Minibinder variants against a bacterial monooxygenase

The target is a monooxygenase from bacteria.

Target sequence: MSSTMISGPRRKVALGLMKSEEADVTIEVLEAKYPDVEVHDFGTYWKIEGEGELRVEMDEIAEAIGRPMQLSQWLVIMATFVGRAHAGGDYFLVTSEMSYLEGDEAEAPGPTGS

Starting minibinder sequence: NIIFQYVDKENNQYVLVIRLFNKSDGKYYYYLATFKKDGDTNTKLDEKIVPEEEMKKYKFSSIEYDEDKKDFVFVQ

Predicted complex (target, then binder):
């Protein structure tokens, strides 16, 4: 019997997305990917709450919305987040893990030339 | 890929910089955003996109947001 949860550490993560077609589709995709996702109406934006992580893949959004989606376009509607942010060329991720994620070293050098 | 992130504890801000490839024109851009921290929530205060060619003109070790100027400041 070790399913005892450490209540604090199994953290809520969240994304606040300005109400839009992009936000509606993102919610649809995330609800399908994460069964325990909760969506709350904050007036001008939706707050999407999850546990542990919420990963938004631009290719999945593009397929669902029926047009190309680049991360730069999606970021315009992202108003708030809870958790630690990660991004690549085609995804955005918020996670509750702080200590051993890839690239989670706090050092942030300036831009590199290559 | 997140190129740069910085927590400004004195101003309760979180600055995020992502280098993005724009498939439409084949060029790289930097997305800069600053968020106000309130507890565990980060709320976006401002953002902008800077072409990589413009970013090359700055020498910096960090990027901060100046609320009086309402712009990002490249700090050496």
């Amino acid at each position: 019997m070790s399913s005892t949860m450490i209540s604090g550490p199994r953290r809520k993560v969240a994304l606040g997305l300005m109400k839009s077609e992009e936000a509606d589709v993102t919610i649809e995709v995330l609800e399908a990917k994460y069964p325990d996702v909760e969506v709350h109406d904050f007036g001008t934006y939706w707050k999407i709450e999850g546990e542990g992580e919420l990963r938004v893949e631009m290719d999945e959004i593009a397929e669902a919305i029926g047009r190309p989606m680049q991360l730069s376009q999606w970021l315009v509607i992202m108003a708030t987040f809870v958790g630690r942010a990660h991004a690549g060329g085609d995804y955005f991720l918020v996670t509750s893990e702080m200590s051993y994620l890839e690239g989670d070293e706090a050092e942030a050098p300036g831009p590199t030339g290559s | 890929n997140i190129i740069f992130q910085y927590v400004d504890k004195e101003n309760n801000q979180y600055v995020l910089v992502i280098r993005l490839f724009n498939k439409s024109d084949g060029k790289y851009y930097y997305y800069l955003a600053t968020f106000k921290k309130d507890g565990d929530t980060n709320t976006k205060l401002d953002e902008k996109i800077v072409p990589e060619e413009e970013m090359k003109k700055y020498k910096f070790s960090s990027i901060e947001y100046d609320e009086d100027k309402k712009d990002f400041v490249f700090v050496q």

Every structure and every outcome on this page was computed by a structure prediction model; nobody has measured binding for any of these proteins.

1. The first variant carries Y14D and N22G, both in the binder's second strand. In the starting design, Y14 lies against target F81, an aromatic residue on a target strand, while N22 sits near the end of the same binder strand and only grazes target Q70. The variant scores below the starting design, which therefore remains the working design. Neither D14 nor G22 keeps a lasting contact with the target, and the binder settles in a slightly altered position. A likely reason is that aspartate, small and negatively charged, cannot replace the tyrosine ring against F81. The glycine may add to the loss, since the two mutations were not separated.

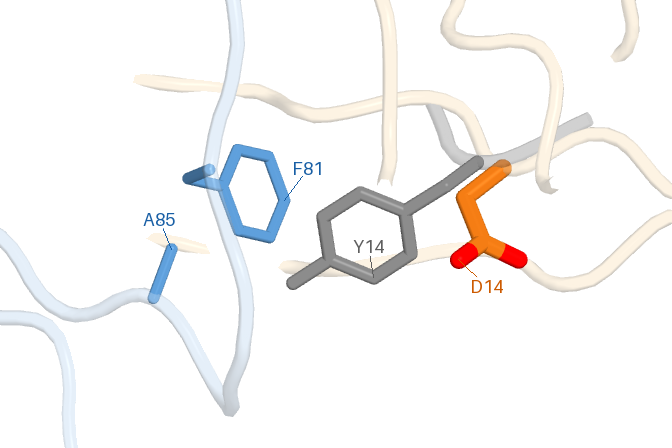
Close-up of Y14D with target residues F81 and A85; the old side chain is gray, the new one orange and the target's residues blue. Only one of the repeated predictions is pictured each time, with dashes for its possible hydrogen bonds; the text goes by what most predictions agree on, which may be fewer bonds.

2. F4K and I49F come next. F4, in the first binder strand, makes only a glancing contact with target P109. I49, towards the end of the fourth strand, touches nothing on the target consistently. The variant outperforms the starting design in silico, and both mutations are carried forward into the working design. F49 now rests against target S72 and V76, whereas K4 makes no steady contact. K23, in the loop after the second strand, also gains packing against target Q70. The new contacts suggest that the larger aromatic side chain at 49 reaches a helix surface that isoleucine misses, though the pair was tested together and K4 may contribute too.

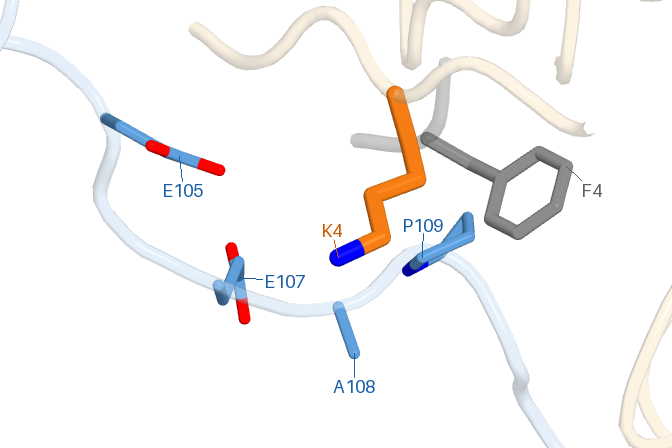
Close-up of F4K with target residues E105, E107, A108 and P109.

3. This variant applies F49I, which restores the original residue at 49, together with Y58K. In the working design F49 covers target S72 and V76; Y58, in a loop, has no lasting contact with the target. Predicted binding is reduced, and the working design keeps F49 and Y58. I49 loses both helix contacts, and K58 gains none. Elsewhere, Y14 returns to target F81 and Q5 forms a hydrogen bond to the backbone of target A85, yet these additions do not make up the difference. The smaller, non-aromatic side chain at 49 is the likelier cause, because it gives up contacts that the tested partner never had.

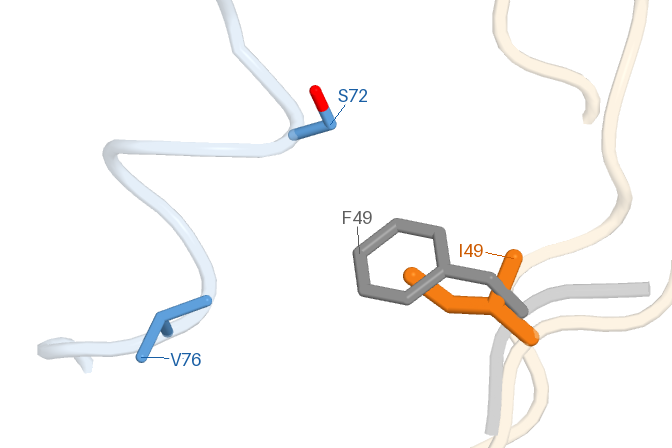
Close-up of F49I with target residues S72 and V76.

4. N1L and N42T are tried together. N1, at the start of the chain, skims target A87, G88 and G89. N42, in the fourth strand, is more deeply involved: it pairs backbone to backbone with target F81, its side chain hydrogen-bonds to the backbone of F81, and it also packs against that residue. The modelled interaction gets much weaker, and the working design stays unchanged. T42 keeps the backbone pairing and the packing but loses the side-chain hydrogen bond. L1 still only skims the same three residues, and N22 drops its hydrogen bond to target Q70. Threonine's shorter side chain may fail to replace asparagine's bond, but the leucine could also be at fault.

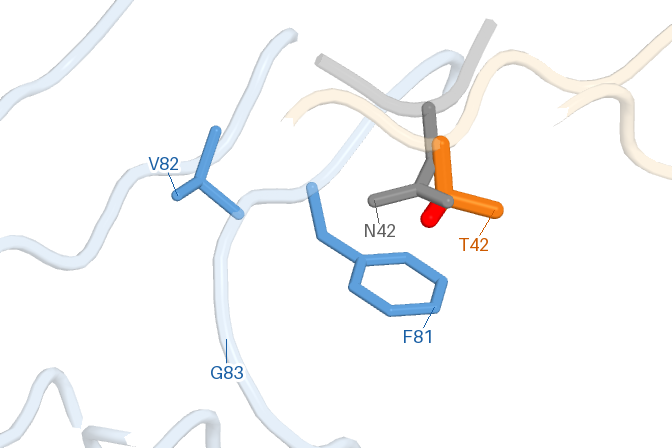
Close-up of N42T with target residues F81, V82 and G83.

5. N22D and S62Y follow. In the working design the side chain of N22 hydrogen-bonds to target Q70, while S62, in the fifth strand, makes no steady contact with the target. Predicted binding is essentially unchanged, so the working design is kept. D22 still hydrogen-bonds to Q70, and Y62 finds nothing to hold. Small gains appear elsewhere, with Y14 against target F81, T41 against target V82, and Q5 bonded to the backbone of target A85. Aspartate is close to asparagine in size and is also polar, which fits the preserved contact and the flat result.

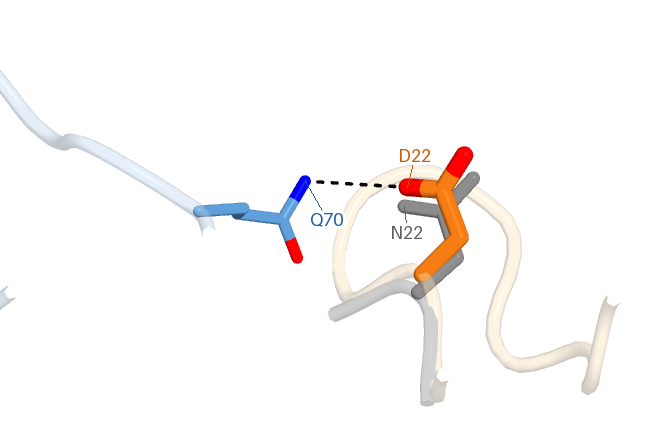
Close-up of N22D with target residue Q70.

6. The next variant pairs Q5I with E47Q. Q5, in the first strand, has no lasting contact in the working design. E47, in the fourth strand, only grazes target L75 and V76. This pair scores level with the working design, which is not replaced. I5 remains without a contact, while the side chain of Q47 forms a hydrogen bond to the backbone of target V76. Glutamine is about the size of glutamate but uncharged, so it plausibly suits this spot at least as well. The new bond brings no visible benefit in this combination, and a cost from I5 cannot be excluded.

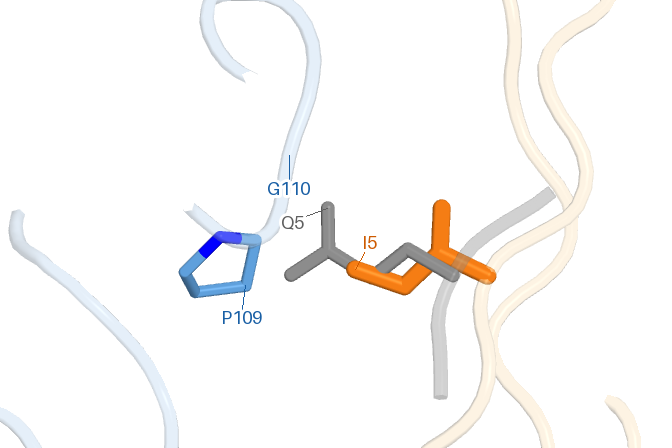
Close-up of Q5I with target residues P109 and G110.

7. V50I and Y58K are tested here. V50, at the end of the fourth strand, and Y58, in its loop, both lack steady contacts with the target in the working design. In silico the variant performs about as well as its parent, and the working design goes forward as it was. Neither new residue reaches the target in a lasting way. N1 gains packing on target G89, while N22 loses its hydrogen bond to target Q70. With both positions off the interface, a flat result is unsurprising. It also makes Y58K a less likely culprit for the weaker prediction it shared with F49I.

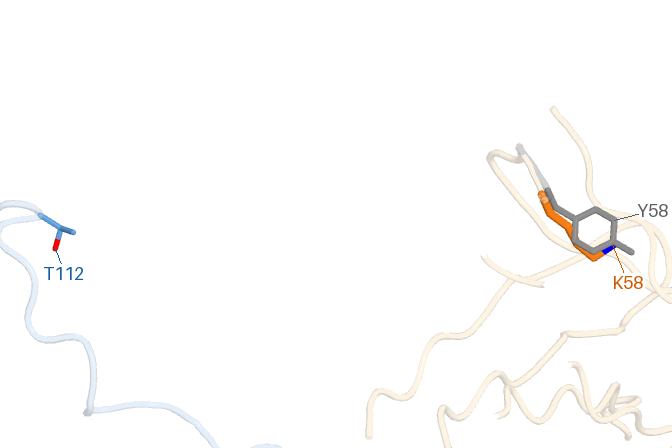
Close-up of Y58K with target residue T112.

8. Y31I and S61N are combined. Y31, in the third strand, lies against target L75 on a helix; S61, in the fifth strand, has no steady contact with the target. The variant falls far below the working design in the predictions and is not adopted. I31 touches target S72 instead of L75, and N61 adds nothing. The damage extends to other contacts: K23 loses its hold on target Q70, and F49 comes away from target V76. Isoleucine is smaller than tyrosine and has no ring, so it probably fills this part of the helix surface less well.

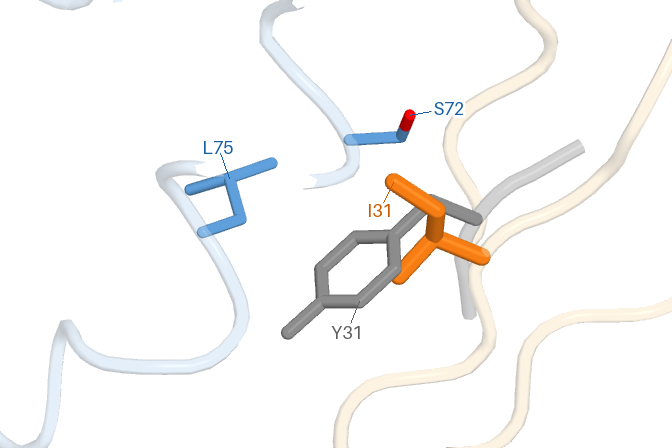
Close-up of Y31I with target residues S72 and L75.

9. F35E and K59T are introduced together. F35, in the third strand, packs against target M78 and F81, a greasy patch. K59, in a loop, makes no lasting contact. Predicted binding is strongly reduced, leaving the working design in place. The binder now docks in a different arrangement, in which E35 hydrogen-bonds to target S72 and T59 still touches nothing steadily. A negative charge is a poor match for the hydrophobic surface of M78 and F81, which may be why the original arrangement is lost.

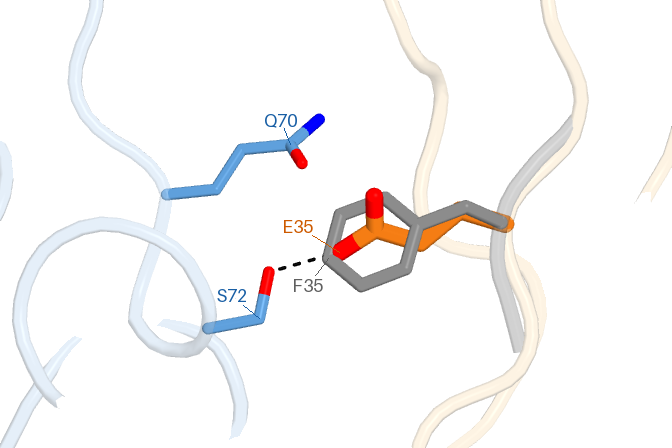
Close-up of F35E, with the old binder laid onto the new pose, and target residues Q70 and S72.

10. This variant makes two small polar changes, N1S and S24T. N1 skims target A87, G88 and G89, and S24, in the loop after the second strand, lightly brushes target Q70. The modelled interaction is neither clearly stronger nor clearly weaker, so N1 and S24 stay in the working design. S1 still skims A87 and G88 but no longer reaches G89. T24 forms a hydrogen bond to Q70, just as N22 gives up its own bond to that residue. One polar contact seems to be exchanged for another, which would fit the flat outcome.

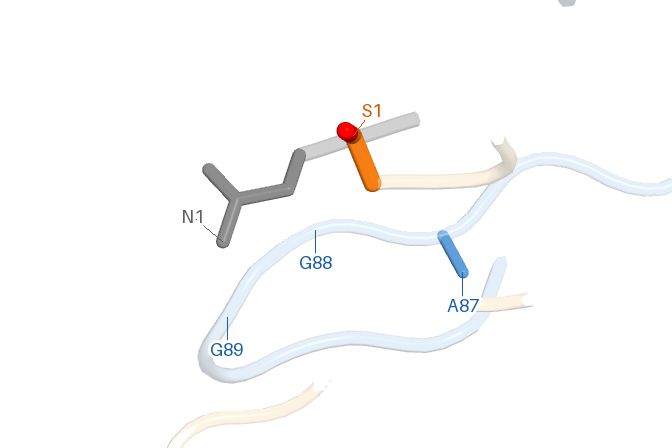
Close-up of N1S with target residues A87, G88 and G89.

11. I3P and K4I change neighbors in the first strand. I3 packs against target A85, H86 and A87, while K4 has no lasting contact with the target. The pair scores about the same as the working design, which retains I3 and K4. P3 holds on to A85 and H86 but not A87, and I4 makes no steady contact. Farther away, K37 forms a salt bridge with target E97. Proline is still nonpolar, which may be enough to keep most of the packing at position 3. The result also gives no sign that lysine is essential at position 4.

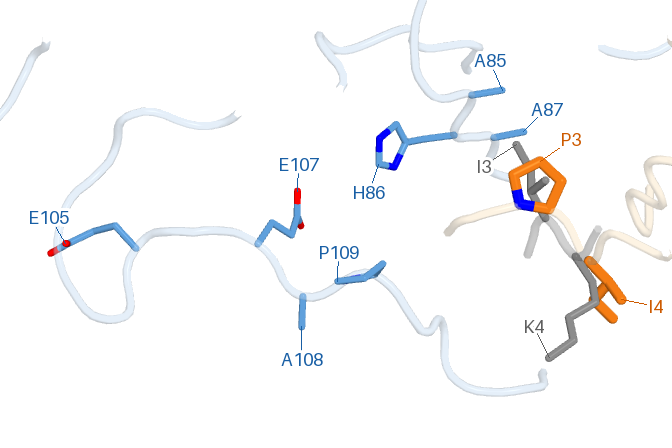
Close-up of I3P and K4I with target residues A85, H86, A87, E105, E107, A108 and P109.

12. N1F and E47R are tried next. N1 skims target A87, G88 and G89, and E47 grazes target L75 and V76. The variant scores far below the working design, and neither mutation is kept. F1 touches A87 and G88 only lightly, and R47 grazes V76 alone. Meanwhile Y14 gains packing on target F81 and a side-chain hydrogen bond to the backbone of target A85, where Q5 also bonds. These gains run against the outcome, so the contacts do not explain the size of the drop. Nor can it be assigned to the phenylalanine or the arginine.

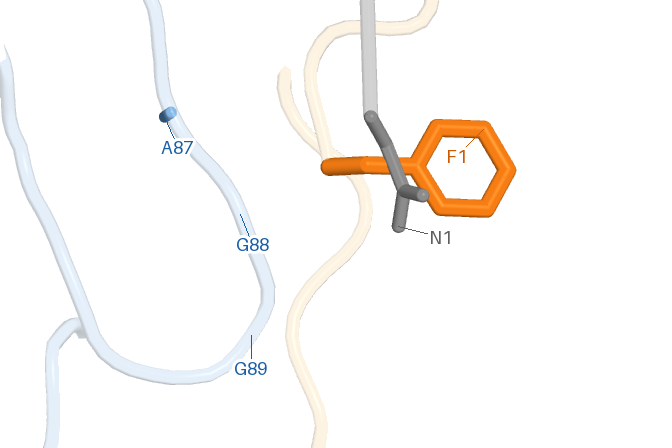
Close-up of N1F with target residues A87, G88 and G89.

13. K23F and E47D are paired. K23 is a busy loop residue in the working design: its backbone hydrogen-bonds to target Q70, its side chain packs on Q70, and it forms a salt bridge with target D90. E47 grazes target L75 and V76. Predicted binding drops sharply, and the working design is retained. F23 loses all of these contacts and D47 touches nothing steadily. N22 and T43 also let go of target Q70 and T80, despite new contacts from Q5, Y14 and L16. Phenylalanine has no charge with which to answer D90, a probable part of the loss, although E47D may share in it.

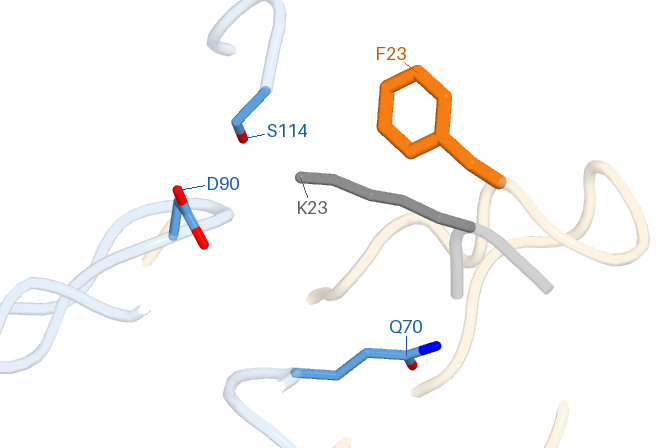
Close-up of K23F with target residues Q70, D90 and S114.

14. I18L and K56F come together. I18, in the middle of the second strand, packs against target L75 and A87. K56, on the binder's helix, makes no steady contact with the target. In silico this variant matches the working design without passing it, and the working design stands. L18 keeps A87 but loses L75, F56 remains without a contact, and I2 gains packing on target A85. Leucine and isoleucine are similar in size and equally nonpolar, so tolerance at 18 is plausible.

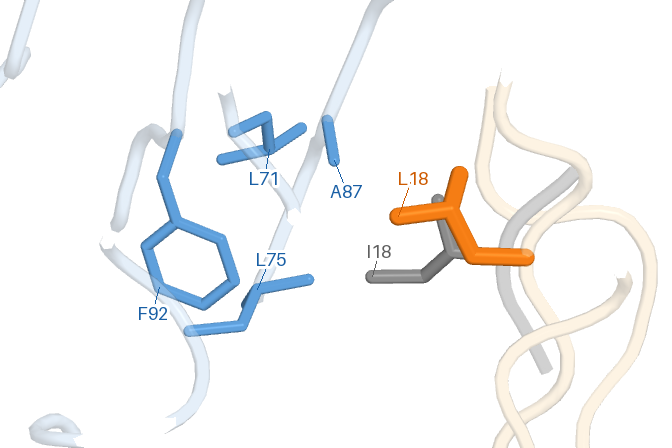
Close-up of I18L with target residues L71, L75, A87 and F92.

15. Y14I and F21L both fall in the second strand. In the working design Y14 only brushes target F81, and F21 does much the same to target Q70. The variant underperforms in silico, so the tyrosine and phenylalanine remain. I14 has no lasting contact with F81, while L21 still brushes Q70. N22 loses its hydrogen bond to Q70, and T41 gains packing on target V82. Isoleucine is nonpolar but lacks a ring to set against the aromatic F81, which may account for the loss, though F21L is not ruled out.

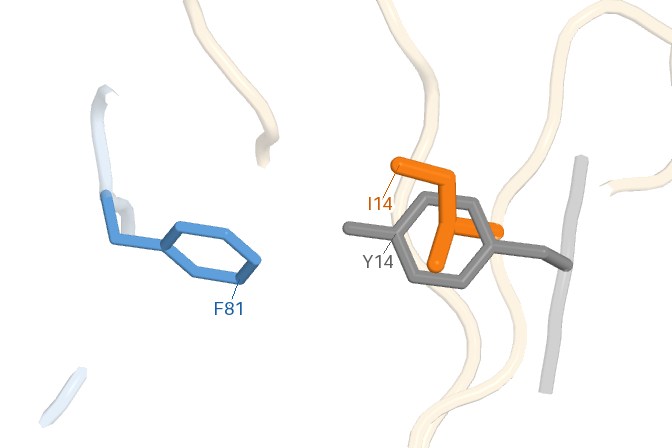
Close-up of Y14I with target residue F81.

16. N22A and F35I are combined. The side chain of N22 hydrogen-bonds to target Q70, and F35 packs against target M78 and F81. Predicted binding is unchanged within the doubt of the comparison, and the working design is not updated. A22 only brushes Q70, and I35 has no steady contact with the target. The lost contacts would suggest a weaker prediction, so they do not explain this result. One difference from F35E is that isoleucine stays uncharged and nonpolar, and the binder shifts only a little instead of docking elsewhere.

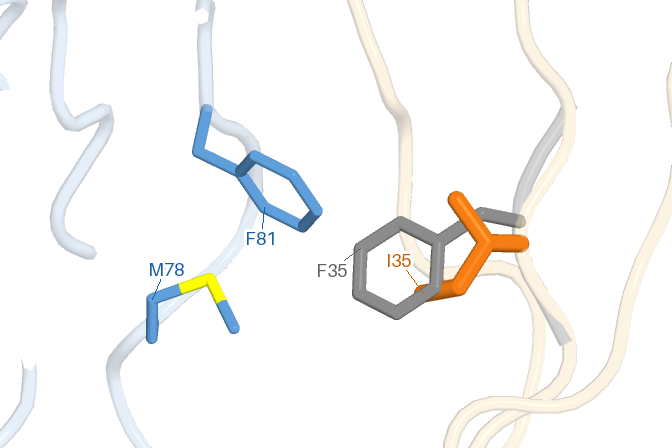
Close-up of F35I with target residues M78 and F81.

17. Two neighbors in the fourth strand change here, T41W and N42Y. T41 makes light contact with target K47, T80, F81 and V82. N42 pairs backbone to backbone with target F81, bonds to the backbone of F81 through its side chain, and packs on the same residue. The variant scores below the working design, which keeps both original residues. W41 packs more firmly on K47, T80 and V82, and Y42 retains the backbone pairing and the packing. What disappears is the side-chain hydrogen bond from position 42, as it did with N42T. That loss may outweigh the larger surface of tryptophan.

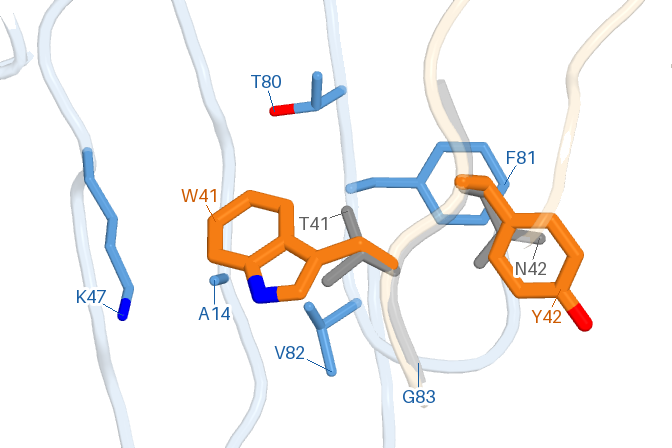
Close-up of N42Y and T41W with target residues A14, K47, T80, F81, V82 and G83.

18. Y14F is tested with E47Q. Y14 brushes target F81 in the working design, and E47 grazes target L75 and V76. The modelled interaction gets stronger, and both mutations enter the working design. F14 now packs properly against F81, and the side chain of Q47 hydrogen-bonds to the backbone of target V76. T41 gains packing on target V82, as K44 does on target M78. Without tyrosine's hydroxyl, phenylalanine is more hydrophobic, which suits an aromatic neighbor. E47Q was neutral beside Q5I, which hints that F14 matters more, but the pair does not prove it.

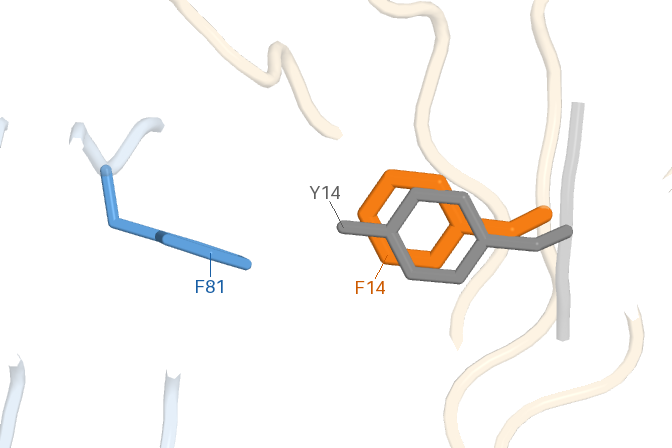
Close-up of Y14F with target residue F81.

19. Y31T and K44M are tried on the updated working design. Y31 packs against target L75. K44, in the fourth strand, pairs backbone to backbone with target A79, while its side chain hydrogen-bonds to the backbone of target L75 and M78 and packs on M78. The variant scores far below the working design, which is left as it was. T31 only brushes S72 and L75. M44 keeps the backbone pairing and packs on L75, but its side-chain hydrogen bonds are gone. Methionine is nonpolar and cannot replace those bonds, a likely contribution alongside the loss of the tyrosine ring.

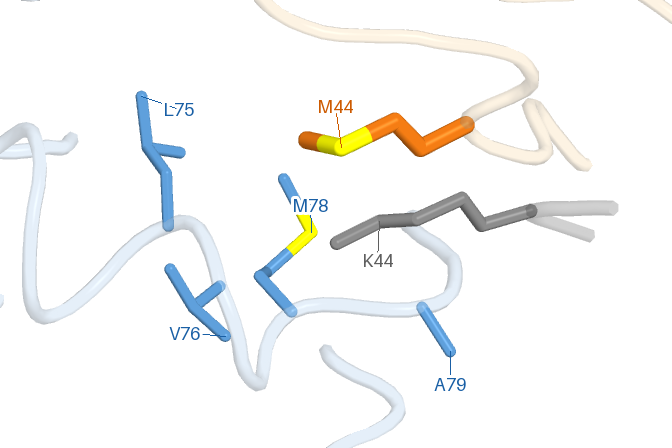
Close-up of K44M with target residues L75, V76, M78 and A79.

The best design overall is therefore the one reached with Y14F and E47Q. It differs from the start by F4K, Y14F, E47Q and I49F, and its predicted binding is far better than the starting design's. The model is confident about its interface.

Final design sequence: NIIKQYVDKENNQFVLVIRLFNKSDGKYYYYLATFKKDGDTNTKLDQKFVPEEEMKKYKFSSIEYDEDKKDFVFVQ

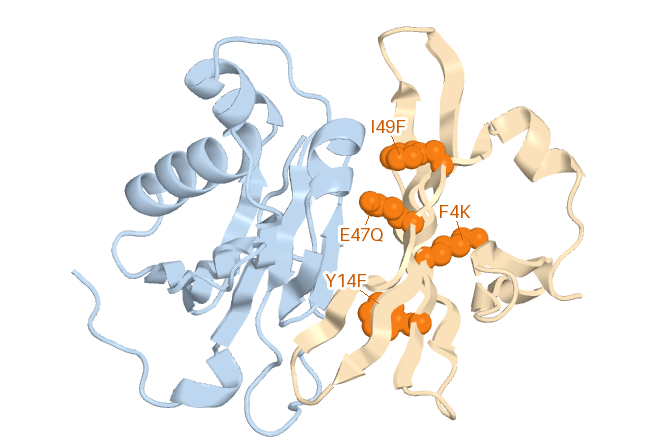
The whole final complex, with the target pale blue, the binder pale orange, and the side chains that differ from the start shown as orange spheres.

What this target wants from a binder

The predictions favor a binder that lays strands along the target's T80 to A87 region and covers the neighboring helix around S72, L75 and V76. On the helix side, they favor aromatic side chains at 31 and 49. Both replacements of Y31, isoleucine and threonine, come with large predicted losses, and F49 appears in a better variant while its reversal appears in a worse one. Each was tested with a partner, so these are strong hints and not proof.

Around target F81, an aromatic residue is favored at 14: phenylalanine does best, tyrosine is workable, and aspartate and isoleucine both appear in weaker variants. Position 35 seems to need a side chain without charge, since isoleucine is tolerated while glutamate goes with a lost docking arrangement. At 42, asparagine is worth keeping for its side-chain bond to the backbone of F81; threonine and tyrosine both lose that bond and score lower.

Lysine is favored at 23 and 44, where it supplies a salt bridge to target D90 in one case and side-chain bonds to the target backbone in the other, though each was replaced only once and alongside another mutation. Glutamine suits 47, whereas arginine and aspartate there appear only in much weaker pairs. Near target G88 and G89, a small polar residue at position 1 is the safer choice, as leucine and phenylalanine both accompany large drops.

Other positions are more forgiving. Losing the bond between N22 and target Q70 is often harmless, and conservative nonpolar changes at 3 and 18 are tolerated. The main things to avoid are negative charge against the greasy surface at M78 and F81, and swaps that trade a side-chain hydrogen bond to the target backbone for extra bulk.